The starting design was a 93-residue minibinder directed against a type II toxin-antitoxin system RelE/ParE family toxin from Hyphomicrobiales. It sat with its third and fourth helices against a largely helical face of the target, while the loop between them reached the target's N-terminal strand. All structures and effects on binding described here were inferred by computation, and none was observed experimentally.

Target sequence: MHIVYTRRALDHLATHAAAIARDNPGAAREQVARIRRSINQLATFPDMGRPGRIEGTRELAAPRTQFVIVYRTEPQRVVILRVLHGRQKYP

Starting design: MSEEDREVVKEFARYMVRLLEKAIKEGINEKKAKKVIKRLKKRFDKVPEAAKKEVERFIEVFEILVQLAEGNEEALRSAVEVLIRRLKEFIEQ

Co-folded model of the target and the binder:
Amino acid sequence: MHIVYTRRALDHLATHAAAIARDNPGAAREQVARIRRSINQLATFPDMGRPGRIEGTRELAAPRTQFVIVYRTEPQRVVILRVLHGRQKYP
Amino acid sequence: MSEEDREVVKEFARYMVRLLEKAIKEGINEKKAKKVIKRLKKRFDKVPEAAKKEVERFIEVFEILVQLAEGNEEALRSAVEVLIRRLKEFIEQ
């Protein structure tokens, strides 16, 4: 399956990248690698996340991070909707 | 950070926007993104120490977004467009 990012998901990632780089630059690359690996697994295993808070979405916690990936599956692609840190509020 | 130091950071952000906009126009891919990073790091060496921490953060965010978009040119283009918008917002502050 093909991975597509919404603008909102990319804005979330840019914000998180800036915060990680500010607080712990040495850890930034490893946390991003974990997030990327989790997202890429959804291309093969789109159902591995749990049903999300928003109807029609799923949520996957990126292992050994504090990030949750909110996504939906479409016939030929997985759409990454948000990347949330810790207890960020949504919908 | 002083007003003078903030202006140095803004100048770097403007340079970064110029490089990224050129790369978008030419059709950005992973190889071009890595070349832009290399050019940014060369200019970074000349940044005054008082501004290095903030400038380094901009470069790190770009590196992280390139890592995220590995193997996905559509994601890379979109991430660079997001980064350009955020840099322009910083410049306008």
């Amino acid at each position: 399956m093909h991975i597509v990012y919404t603008r909102r998901a990319l804005d979330h990632l840019a914000t998180h990248a800036a915060a990680i780089a500010r607080d712990n630059p040495g850890a930034a690359r490893e946390q991003v690698a974990r997030i990327r690996r989790s997202i890429n697994q959804l291309a093969t295993f789109p159902d591995m996340g749990r049903p999300g808070r928003i109807e029609g979405t799923r949520e996957l916690a990126a292992p050994r991070t504090q990030f949750v990936i909110v996504y939906r599956t479409e016939p030929q692609r997985v759409v990454i909707l948000r990347v949330l840190h810790g207890r960020q509020k949504y919908p | 950070m002083s007003e003078e130091d903030r202006e140095v950071v803004k100048e770097f952000a403007r340079y970064m926007v110029r490089l990224l906009e050129k790369a978008i126009k030419e059709g950005i891919n992973e190889k071009k993104a890595k070349k832009v990073i290399k050019r940014l790091k060369k200019r970074f060496d000349k940044v005054p120490e008082a501004a290095k921490k903030e400038v380094e953060r901009f470069i790190e965010v770009f590196e992280i977004l390139v890592q995220l978009a590995e193997g996905n040119e559509e994601a890379l283009r979109s991430a660079v467009e997001v980064l350009i918008r955020r840099l322009k917002e910083f410049i306008e502050q």

Binder helix 3 lay across an alanine-rich surface formed by the target's A14, A17, A18 and A21, and extended to its V32, L13 and Y5. Helix 4 covered the target's Y5, R7, L10, D11, A14 and T15. Salt bridges joined binder E63, E70 and R85 to target R29, R36 and D11, respectively. Each round tested one substitution in the running best, which was initially this design.

Round 1 substituted V to T at position 61, in helix 3, where the valine rested against target A17 and A18. Our calculations indicated that this disfavored complex formation. The threonine touched the same alanines, although binder E60 lost target A21 and other contacts shifted. Threonine is close to valine in shape, so the likely cost was a hydroxyl group placed against methyl groups that could not hydrogen bond with it.

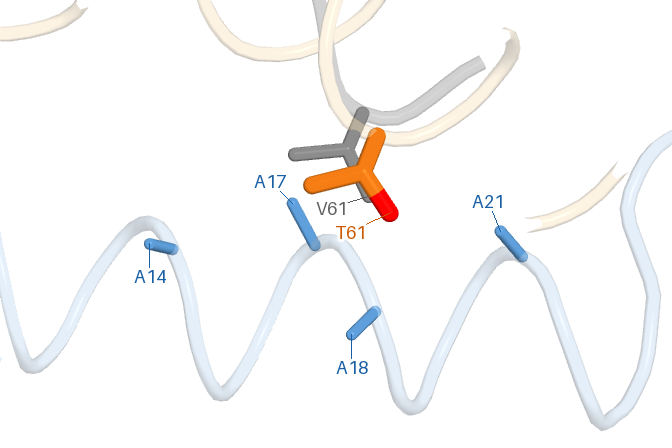
V to T at position 61 beside target A14, A17, A18 and A21, with the old side chain in gray, the new one in orange and target residues in blue, as in all close-ups. Here and below, any dashes link polar atoms that lie close in one sampled model; the discussion ignores those that don't recur across predictions.

Round 2 changed E to P at position 70, a loop site where the glutamate formed a salt bridge with target R36. Introduced into the running best, it produced a predicted loss in binding. The proline only grazed R36. Removal of the charge pair may have contributed, as may the constraint that proline places on a loop's backbone.

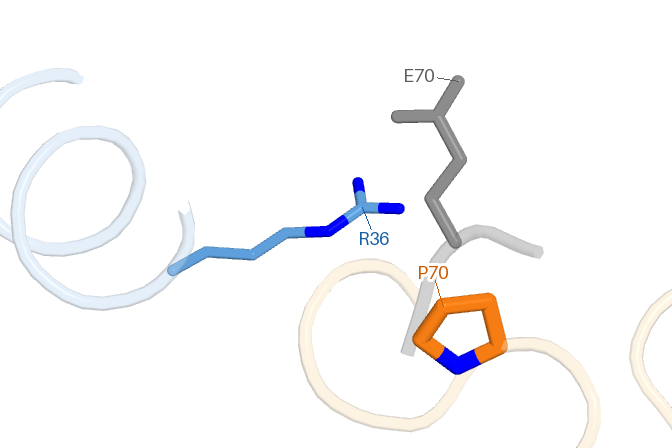
E to P at position 70, shown with target R36.

Round 3 tested N to E at position 72, in the same loop. The asparagine made a hydrogen bond to the backbone of target I3. The predicted consequence for complex formation was a large loss. The variant could not be placed reliably on the target, so its contacts were unknown. Glutamate is longer, charged and unable to donate a hydrogen bond, any of which could have disturbed the attachment to the strand.

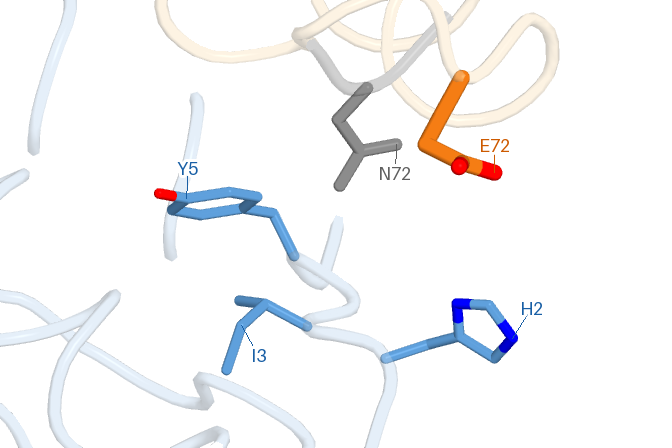
N to E at position 72, shown with target H2, I3 and Y5.

In round 4, the substitution was E to Y at position 60, in helix 3, where the glutamate lay against target A21. The change was predicted to help binding. The tyrosine kept that contact and also reached target P25. An aromatic ring probably covered this nonpolar patch better than a carboxylate, which is costly to withdraw from water. This variant became the running best.

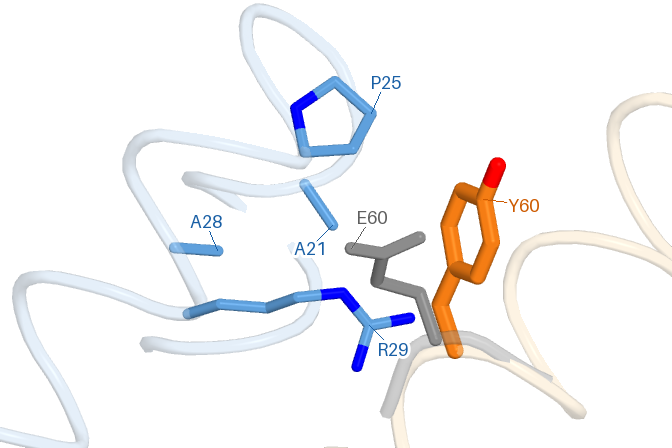
E to Y at position 60, shown with target A21, P25, A28 and R29.

Round 5 changed R to K at position 86, in helix 4. The arginine formed a salt bridge with target D11, touched A14 and hydrogen bonded to T15. There was reason to expect weaker binding from this substitution. The lysine retained all of these interactions, so the contacts did not explain the result. Arginine's broad guanidinium group may simply have bridged D11 and T15 with better geometry than a single amine could.

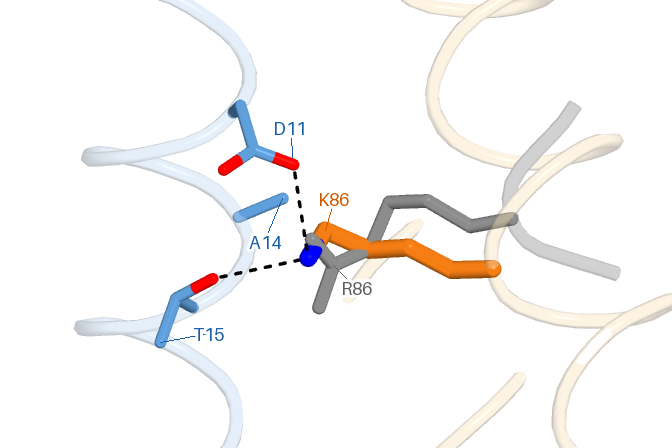
R to K at position 86, shown with target D11, A14 and T15.

Round 6 examined L to I at position 65, a helix 3 residue that made only glancing contact with target L10 and A14 in the running best. When modeled, it appeared to impair binding severely. No dependable arrangement of the complex emerged, and the leucine's faint contacts did not account for so large an effect. Isoleucine branches next to the backbone, which might have disturbed the helix or its fit against the rest of the binder.

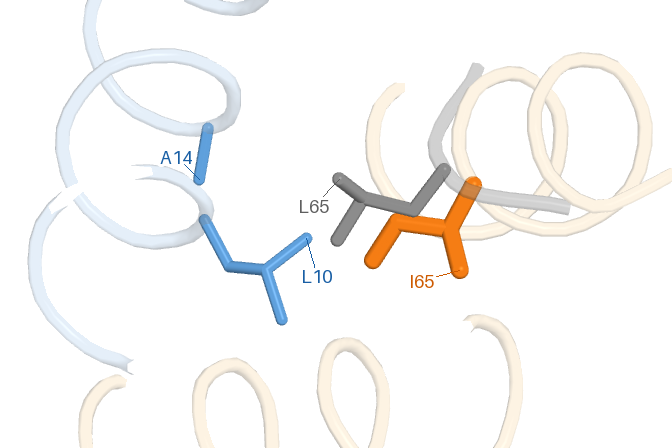
L to I at position 65, with the variant laid onto the earlier design's pose and shown with target L10 and A14.

Round 7 substituted A to V at position 79, in helix 4, where the alanine just brushed target L10. Our calculations indicated that this was essentially neutral toward complex formation. The valine made fuller contact with L10, and binder L65 gained contact with target L13. The site evidently had room for a slightly larger group, but the added contact may have been offset by valine's poorer fit to a helical backbone. The alanine was retained.

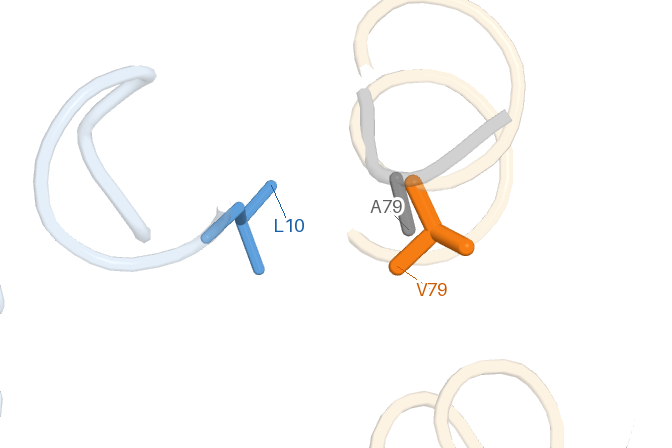
A to V at position 79, shown with target L10.

Round 8 changed I to F at position 64, in helix 3. The isoleucine lay against target A17 and V32. In the running best, this substitution produced a computed gain in binding. The phenylalanine preserved both contacts and extended to target L13. Meanwhile, binder Y60 gained contact with target A17 and a hydrogen bond to the backbone of target A28. The larger ring probably filled the hydrophobic space between the target's helices more completely. The variant, carrying Y60 and F64, became the running best.

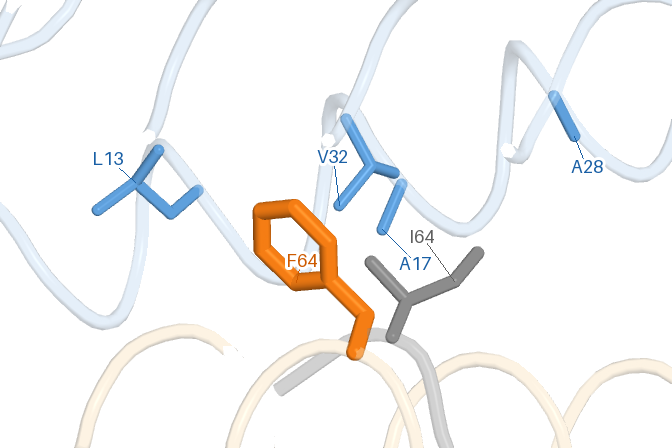
I to F at position 64, shown with target L13, A17, A28 and V32.

Round 9 returned to the loop with N to D at position 72, where the asparagine still hydrogen bonded to the backbone of target I3. The calculated effect on complex formation was a loss. The aspartate lacked the hydrogen bond and scarcely reached I3. Because aspartate matches asparagine in size, length alone could not explain both results at this position. The site seemed to need a neutral amide able to donate a hydrogen bond, with the longer acid tolerated even less than the shorter one.

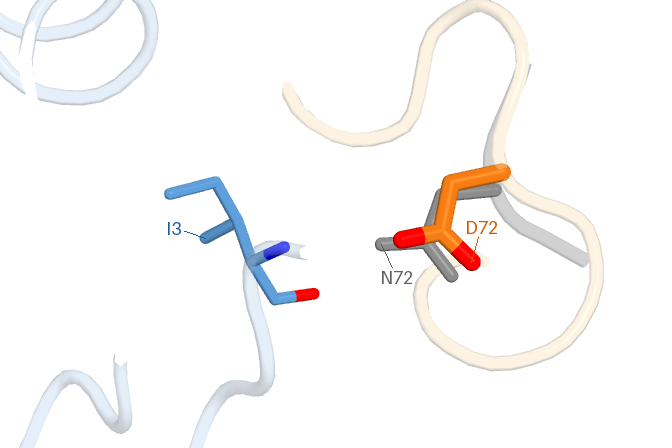
N to D at position 72, shown with target I3.

Round 10 tested Y to F at position 60. The tyrosine by then touched target A17, A21 and A28 and hydrogen bonded to the backbone of A28. According to the calculations, the change helped binding. The phenylalanine gave up the hydrogen bond but kept the alanine contacts and added target R29 and V32. Elsewhere, binder E63 regained its salt bridge with target R29, while binder E70 lost its own with target R36. Without the hydroxyl, the ring apparently settled more fully onto the nonpolar surface, suggesting that the ring had also been tyrosine's main advantage over glutamate. The design with F60 and F64 became the running best.

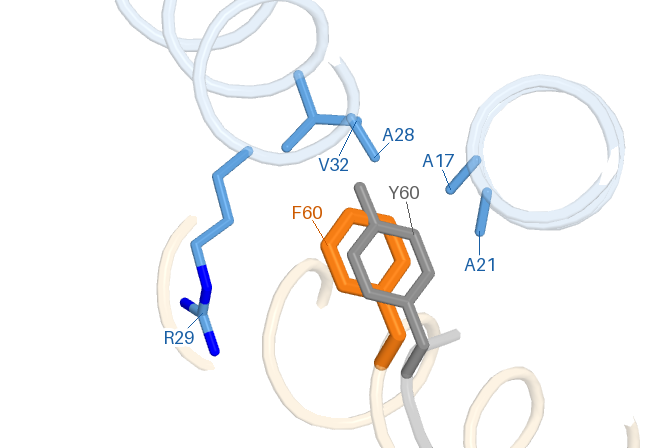
Y to F at position 60, shown with target A17, A21, A28, R29 and V32.

In round 11, the substitution was E to W at position 81, a helix 4 residue with no persistent target contact. It was expected to make binding neither stronger nor weaker. The tryptophan likewise found no lasting partner, presumably because this position lay outside the binding surface, where a large ring had little to cover. The glutamate was kept.

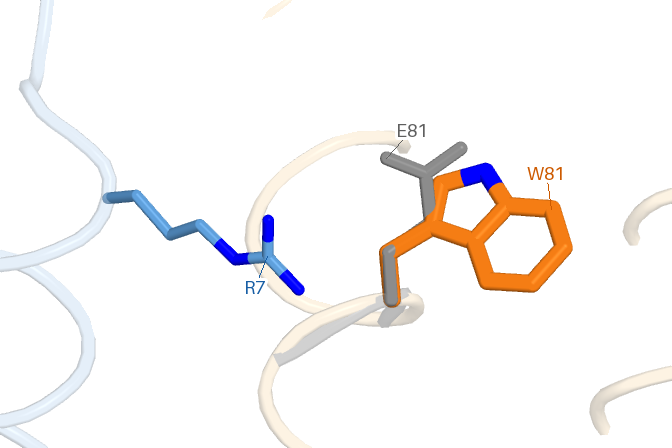
E to W at position 81, shown with target R7.

Round 12 changed R to H at position 57, in helix 3, where the arginine lay against target A21 and R22. In the model, binding appeared largely unaffected. The histidine touched the same residues, which suggested that a flat, mostly neutral side chain could serve here and that a positive charge was unnecessary. The running best did not change.

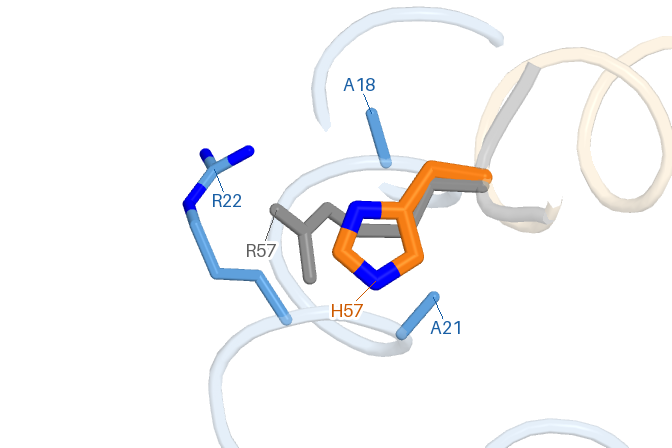
R to H at position 57, shown with target A18, A21 and R22.

Round 13 substituted R to K at position 57, again replacing the arginine that touched target A21 and R22. Our calculations indicated that this disfavored complex formation. The lysine lost those close contacts yet kept its positive charge near R22. Arginine is also positive, but its flat, delocalized end group can lie against another arginine, whereas lysine probably incurred the repulsion without that compensation.

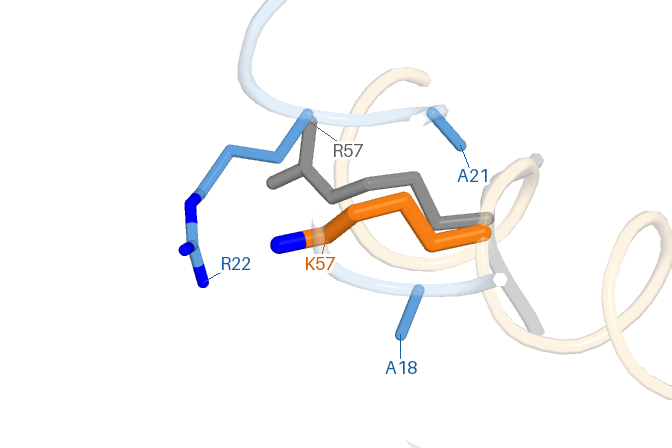
R to K at position 57, shown with target A18, A21 and R22.

Round 14 examined L to M at position 68, in helix 3, where the leucine rested on target Y5 and R36. Placed in the running best, it produced a predicted loss in binding. The methionine nevertheless reached further, adding target L13 and I39 and a backbone hydrogen bond with Y5. However, binder A75 lost target Y5 and binder V82 lost target R7. The longer, more flexible side chain may have gained its contacts at the expense of the seating of helix 4.

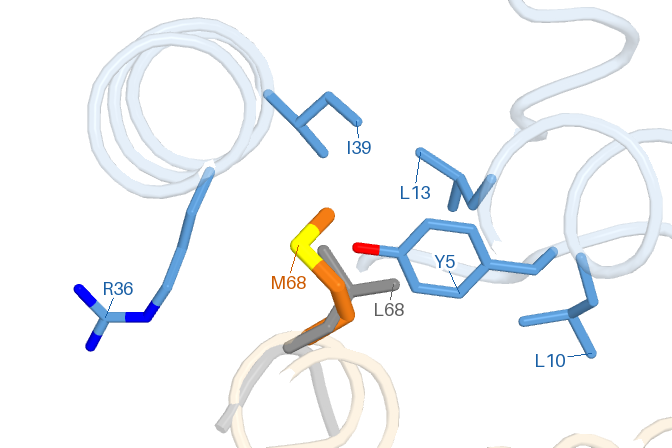
L to M at position 68, shown with target Y5, L10, L13, R36 and I39.

Round 15 tested R to N at position 57, removing the arginine from its place against target A21 and R22. The computed consequence for complex formation was no appreciable difference. The asparagine instead touched target A18 and hydrogen bonded to its backbone, while binder E54 formed a salt bridge with target R22. These interactions plausibly balanced those lost. As with histidine, a side chain that stayed in contact with the target was tolerated, but the arginine was retained.

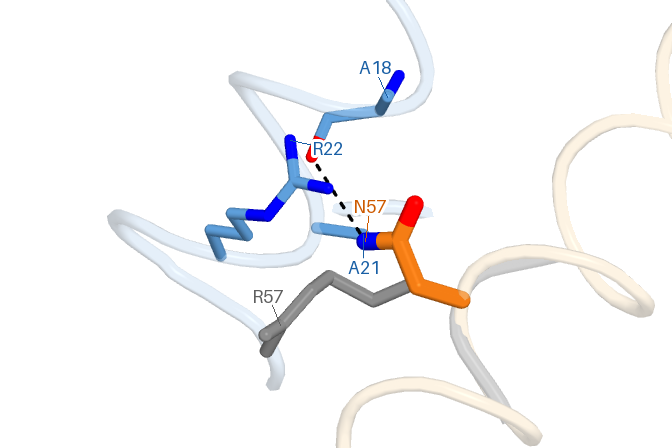
R to N at position 57, shown with target A18, A21 and R22.

Round 16 changed V to Y at position 61, where the valine now touched target A14, A17 and A18. The change was predicted to hurt binding greatly. The calculations yielded no trustworthy binding mode. Tyrosine was probably too bulky for a site where the helices approached so closely. Together with the threonine result, this pointed to a need for a side chain that was both small and nonpolar.

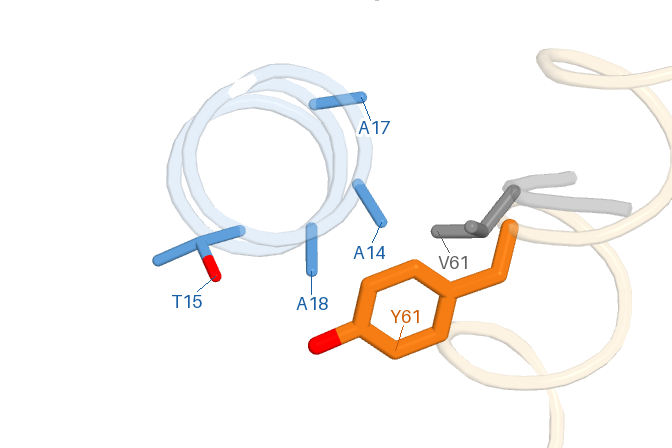
V to Y at position 61, shown with target A14, T15, A17 and A18.

The best design overall was that from round 10, which differed from the start by E to F at position 60 and I to F at position 64. It was predicted to bind far better than the starting design, and its interface was modeled with confidence.

Final design: MSEEDREVVKEFARYMVRLLEKAIKEGINEKKAKKVIKRLKKRFDKVPEAAKKEVERFIFVFEFLVQLAEGNEEALRSAVEVLIRRLKEFIEQ

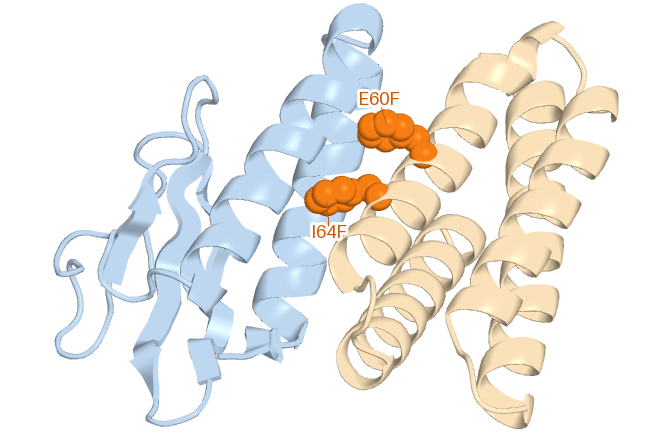
The whole final complex, with the target in pale blue, the binder in pale orange and the side chains that differ from the start as orange spheres.

Taken together, the predictions favored a binder that covered the target's nonpolar surface at L13, A17, A21, A28 and V32 with aromatic rings, best supplied by phenylalanine at binder positions 60 and 64. Beside these, they favored a small hydrophobic valine at 61 against the target's alanines, and leucine at 65 and 68. The preferred polar residues were asparagine at 72 for the backbone of target I3 and arginine at 86 for target D11 and T15, with glutamate favored over proline at 70. Binder E63, A75, V82 and R85 also contributed contacts to the modeled interface, but were not varied.

Position 57 accepted arginine, histidine or asparagine, and enlarging the side chain at 79 or 81 brought no predicted benefit. The calculations argued against a polar or bulky residue at 61, isoleucine at 65, methionine at 68, an acid at 72, and lysine in place of arginine at 57 or 86. Neither chemical similarity nor additional contacts guaranteed a favorable prediction, and the gains came from fitting nonpolar rings to nonpolar surface that had room for them.